# Changing a minibinder against a putative pre-16S rRNA nuclease

Our target is a putative pre-16S rRNA nuclease from the Parcubacteria group.

Target sequence: MKILAIDYGEKQIGLAVSNARETIALPFGILENDDELLNNLEDIISKEEIEKIVIGIPSYNQKTKIYKDIQTFTARLANTFSIPVMPQDELLTTEAARRVTDKKQKNRHDLAAFHILESYLFGAC

Starting binder: HAKPLSKREMREIFDDLLEHVRNGTITERKMEEAKRAFALYPDVADIVEMFYRVATSGVKVLLGLLLEFFMATFLELVAQLN

Every structure and every shift in binding we discuss is a computational prediction, with no measurement to confirm it.

## D43I+S57V

We begin with D43I+S57V, which is predicted to weaken binding greatly. In the starting binder, our incumbent, D43 on helix 3 forms a salt bridge with target R21, hydrogen-bonds to T23 and touches I24. The binder's loop residue S57 rests on target F28. Isoleucine cannot make those polar bonds, a plausible cost, but the variant has no reliable pose to inspect.

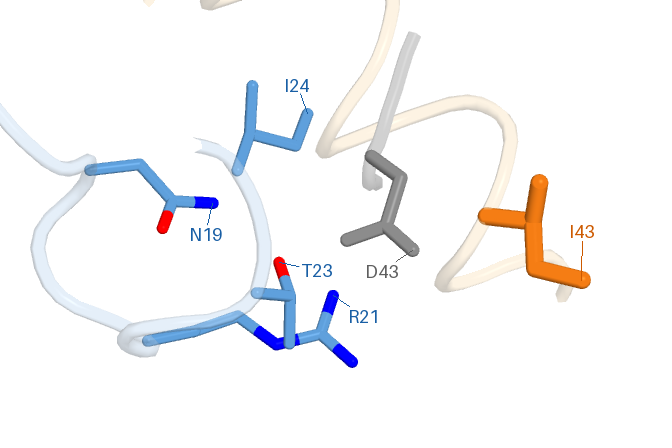
D43I beside target N19, R21, T23 and I24, with the old side chain gray, the new one orange and the target blue. Here and below, any dashes link polar atoms that lie close in one sampled model; only those that persist from model to model count as bonds in the text.

## P42S+D43S+L65V

P42S+D43S+L65V is predicted to be strongly deleterious. The incumbent holds target R21 through both P42 and D43, while L65 on helix 4 meets target L111. Losing the charge and shortening the leucine may loosen both sites, although the new contacts are uncertain.

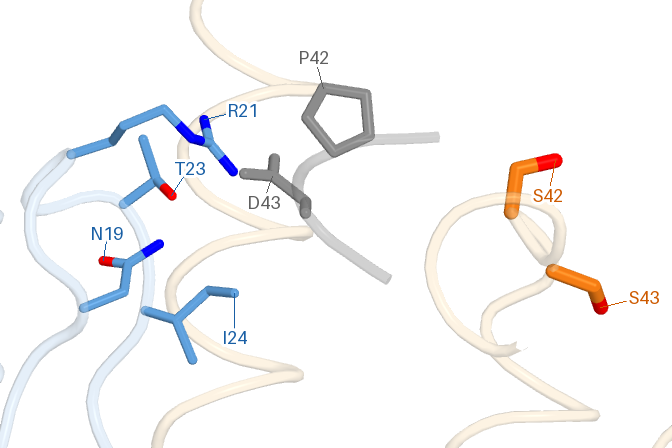
D43S and P42S, overlaid on the incumbent's pose, near target N19, R21, T23 and I24.

## M50Y

M50Y alone is predicted to weaken binding sharply. This helix 3 methionine nestles among target V17, S18, N19, I24 and L26. We get no trustworthy placement with tyrosine, so we can only infer that a rigid ring fits poorly where a flexible chain sits.

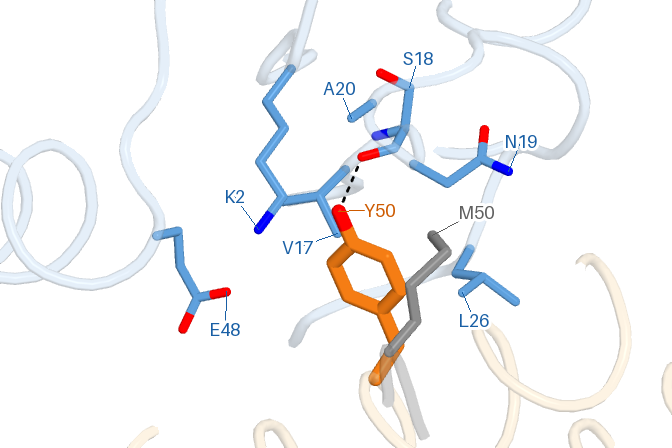
M50Y among target V17, S18, N19, L26 and E48.

## D46E

Next comes D46E, predicted to be highly deleterious. From helix 3, the aspartate hydrogen-bonds to target N19 and pairs with R21. Glutamate keeps the charge, yet no convincing complex emerges. Its extra methylene may carry the carboxylate past its partners.

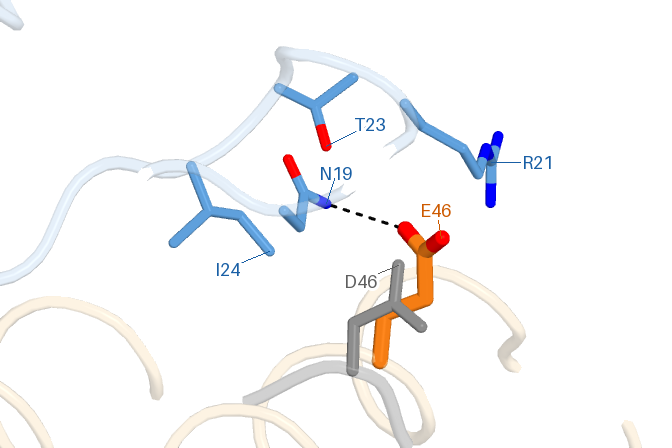
D46E beside target N19, R21, T23 and I24.

## P42Y+R53K

With P42Y+R53K, binding is predicted to weaken greatly. Binder P42 lies against target R21, and R53, farther along helix 3, forms a salt bridge with target E48. Tyrosine may crowd the first site, or lysine may pair less well at the second. Without a dependable pose or separate changes, we cannot tell.

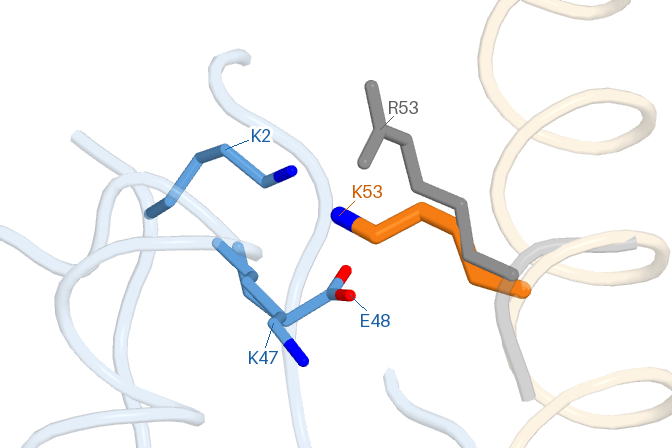
R53K, overlaid on the incumbent's pose, near target K2, K47 and E48.

## D46Q+L65Q

D46Q+L65Q is predicted to be severely deleterious. One glutamine removes the charge facing target R21, and the other puts a polar amide where leucine meets target L111. Either could hurt, but how this variant would sit is unresolved.

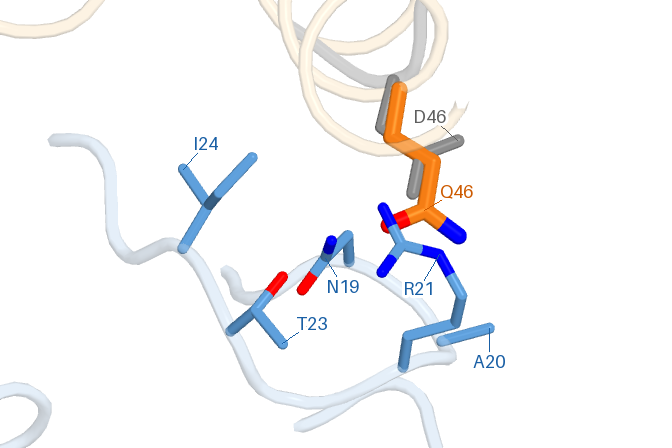
D46Q, overlaid on the incumbent's pose, near target N19, R21, T23 and I24.

## P42D+D43T+D46Y

P42D+D43T+D46Y is predicted to weaken binding by a wide margin. Both binder aspartates that pair with target R21 disappear, and a new one at position 42 apparently cannot compensate. No reliable pose tells us more.

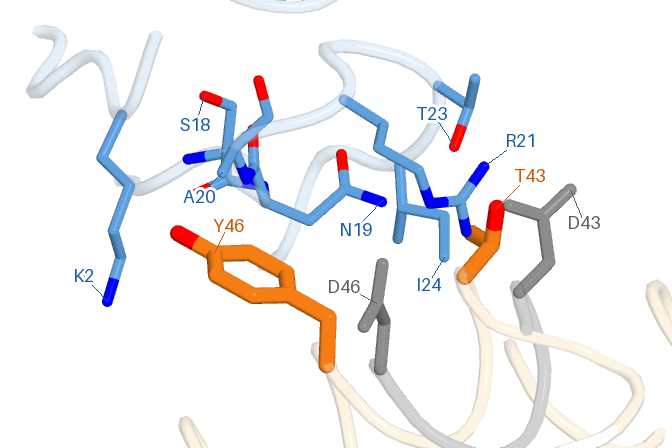
D46Y and D43T, overlaid on the incumbent's pose, near target N19, R21, T23 and I24.

## I47L+F69I

I47L+F69I is predicted to strengthen binding greatly. On helix 3, L47 keeps isoleucine's contact with target I24 and also reaches L26. On helix 4, I69 stays against target P27 and F114 but gives up L111. Elsewhere, binder V61 meets target G29, and binder R53 no longer sits near the like charge of target K2.

The hydrophobic surfaces probably fit better, though we cannot credit either change alone. Both go forward in the new incumbent.

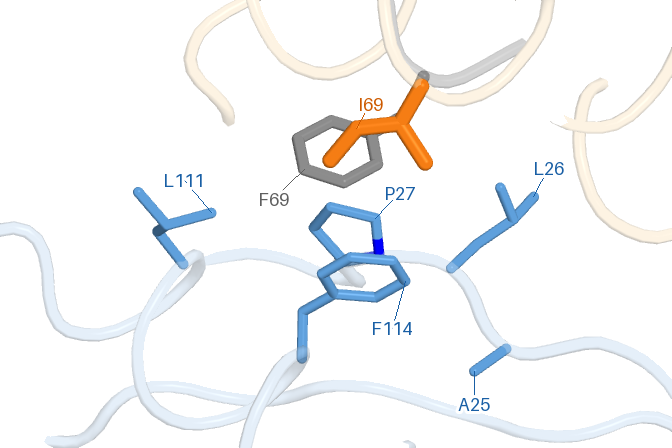
F69I among target A25, L26, P27, L111 and F114.

## V54P

V54P is predicted to be strongly deleterious. The valine leans on target F28 from helix 3. Proline lacks the backbone amide hydrogen that a helix uses, so it may distort this segment, but the binder cannot be placed with confidence.

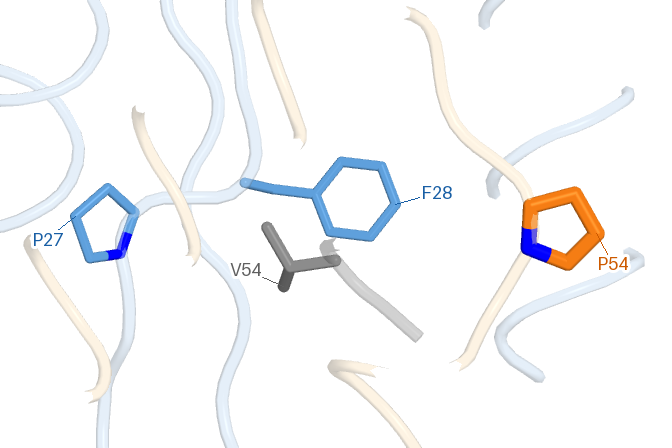
V54P, overlaid on the incumbent's pose, beside target P27 and F28.

## K60F

For K60F, binding is predicted to weaken sharply. In the binder's loop, K60 makes a backbone-to-backbone hydrogen bond with target I30. F60 loses that bond and lies on target P27 instead, while binder V59 and V61 leave target I44 and G29, respectively. Notice how a side-chain change can cost a backbone bond, probably by repositioning the loop.

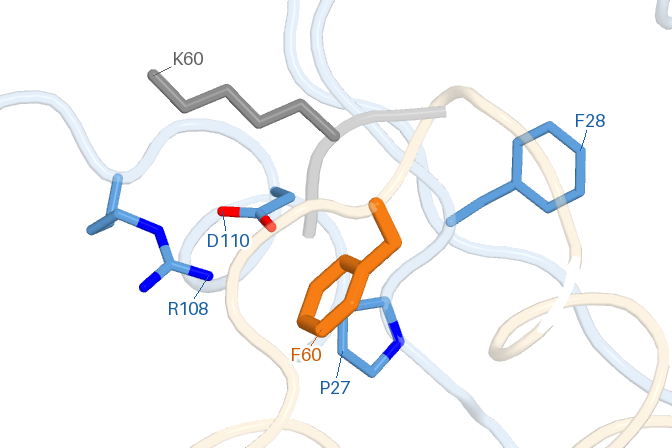
K60F, with the incumbent overlaid on the new pose, near target P27, F28, R108 and D110.

## V61F

One position along, V61F is predicted to be neutral. Valine touches target G29, whereas phenylalanine finds no lasting partner. That contact seems dispensable, and we keep the incumbent.

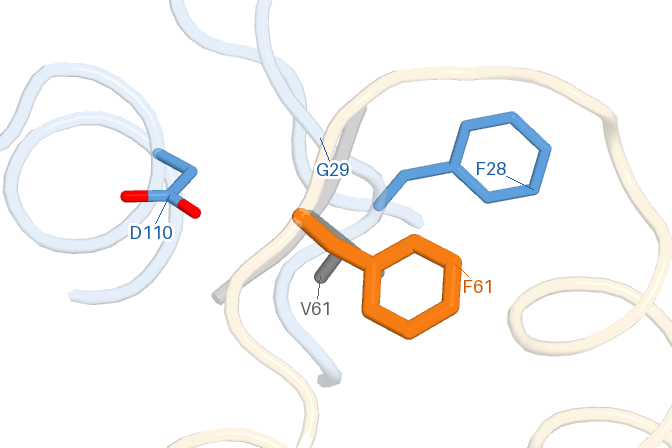
V61F near target F28, G29 and D110.

## D43Y+L66Y+L77Y

D43Y+L66Y+L77Y is predicted to be highly deleterious. Binder Y43 rests on target T23 and I24 but forfeits the salt bridge to R21 and the hydrogen bond to T23. On helix 4, Y66 only grazes the target, and Y77 loses leucine's faint contact with target I24. Binder P42 also slips off target R21. The lost polar bonds are a likely cause, though the changes are not separated.

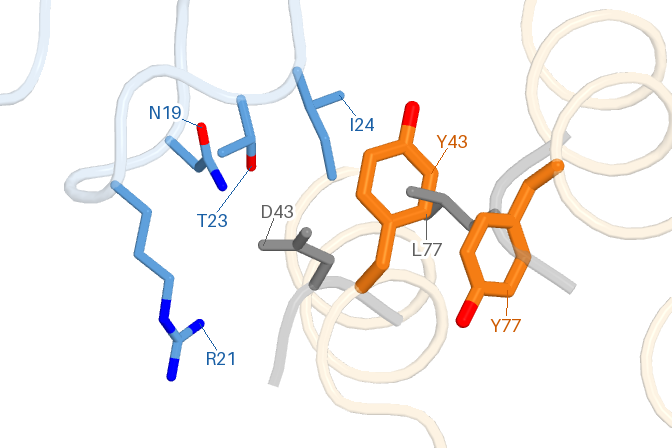
D43Y and L77Y with target N19, R21, T23 and I24.

## F70S

F70S is predicted to be beneficial, and it joins the incumbent. Both side chains merely brush target L26, so local contacts do not explain the gain. Farther along helix 4, however, binder T73 and L77 now settle on target I24, while the loop's V61 leaves target G29. Removing the ring may let the helix sit closer.

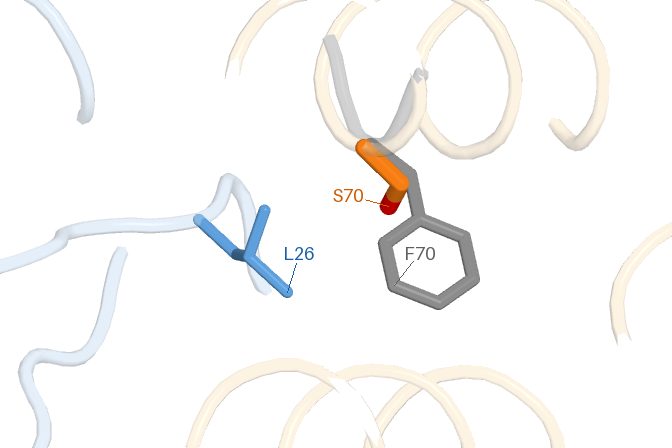
F70S beside target L26.

## F51I+L62D+E76R

F51I+L62D+E76R is predicted to strengthen binding, and all three changes carry forward. In the loop, L62 simply touches target R108, whereas D62 forms a salt bridge with it, despite the nearby negative charge of target D110. On helix 4, E76 has no steady partner, but R76 hydrogen-bonds to the backbone of target T23. Binder position 51 only skims target L26 either way. The new polar bonds plausibly help, but their individual worth is unknown.

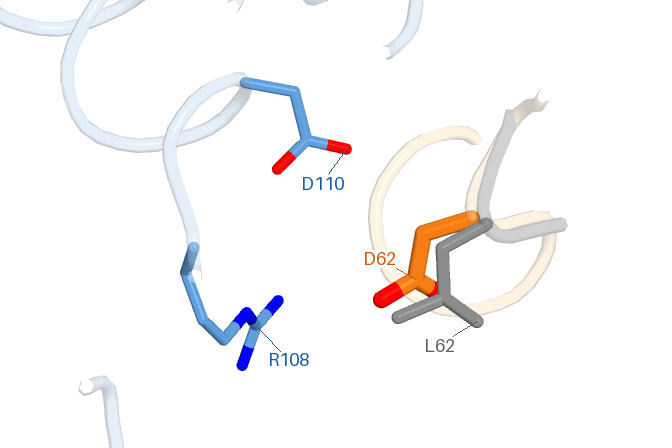
L62D beside target R108 and D110.

## V54I

V54I is predicted to be neutral, so the incumbent stays. The larger side chain keeps target F28 and adds V17 and L26. Meanwhile, packing is lost between binder R53 and target E48, and between binder L65 and target D110. The gains and losses may cancel.

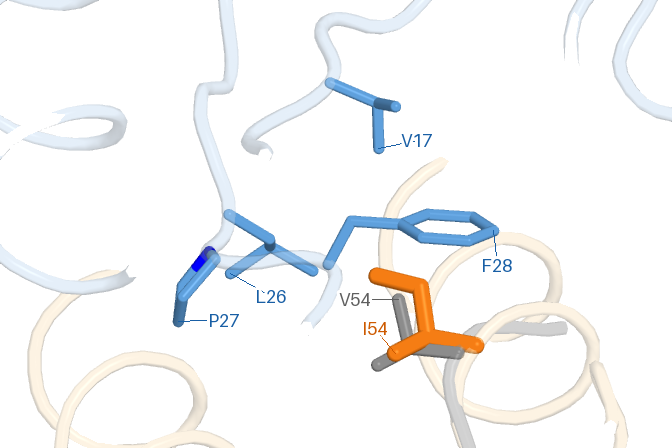
V54I among target V17, L26, P27 and F28.

## D43I+M50R+S70I

D43I+M50R+S70I is predicted to weaken binding. Binder I43 still touches target T23 but loses aspartate's polar bonds. Binder R50 gains a salt bridge with target E48, yet approaches the positive K2 and gives up methionine's contacts with S18 and L26. Binder I70 now presses on target L26. The added contacts apparently fail to repay the losses.

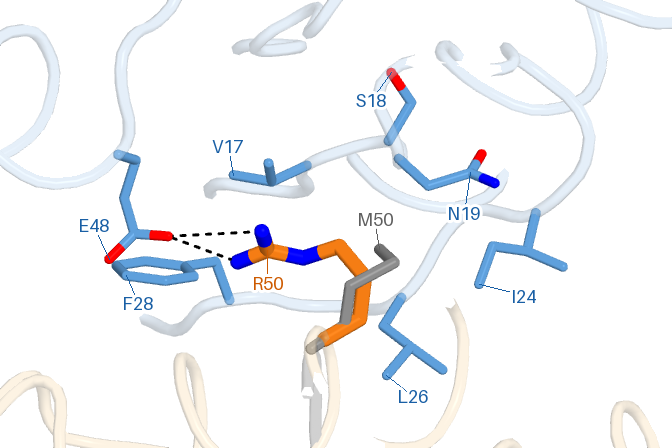
M50R among target V17, S18, N19, I24, L26, F28 and E48.

## I47L+F51I+L62D+F69I+F70S+E76R

Our best design carries these six changes. It has a confidently modelled interface and is predicted to bind far more strongly than the start.

Final binder: HAKPLSKREMREIFDDLLEHVRNGTITERKMEEAKRAFALYPDVADLVEMIYRVATSGVKVDLGLLLEISMATFLRLVAQLN

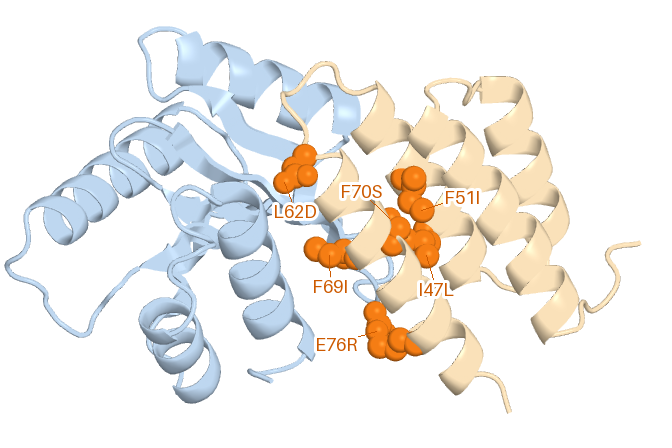
The final complex, with the target pale blue, the binder pale orange and the changed side chains as orange spheres.

So what does this target want? Along binder helix 3, the predictions favor aspartates at 43 and 46 for target N19, R21 and T23, and leucine at 47 with flexible methionine at 50 for the surface around target I24 and L26. Arginine at binder 53 pairs with target E48, and either valine or isoleucine at 54 covers target F28.

In the loop, they favor keeping K60's backbone bond to target I30, with an aspartate at 62 facing target R108. On helix 4, they favor aliphatic side chains at 65 and 69 for target P27, L111 and F114, a small serine at 70, and arginine at 76 for the backbone of target T23. The choices at binder 47, 62, 69 and 76 are supported only in combination.

The predictions argue against tyrosine at binder 50, proline at 54, phenylalanine at 60 and even glutamate at 46. Every variant that replaces binder D43 also fares worse, though always alongside other changes, so they favor keeping that aspartate in place.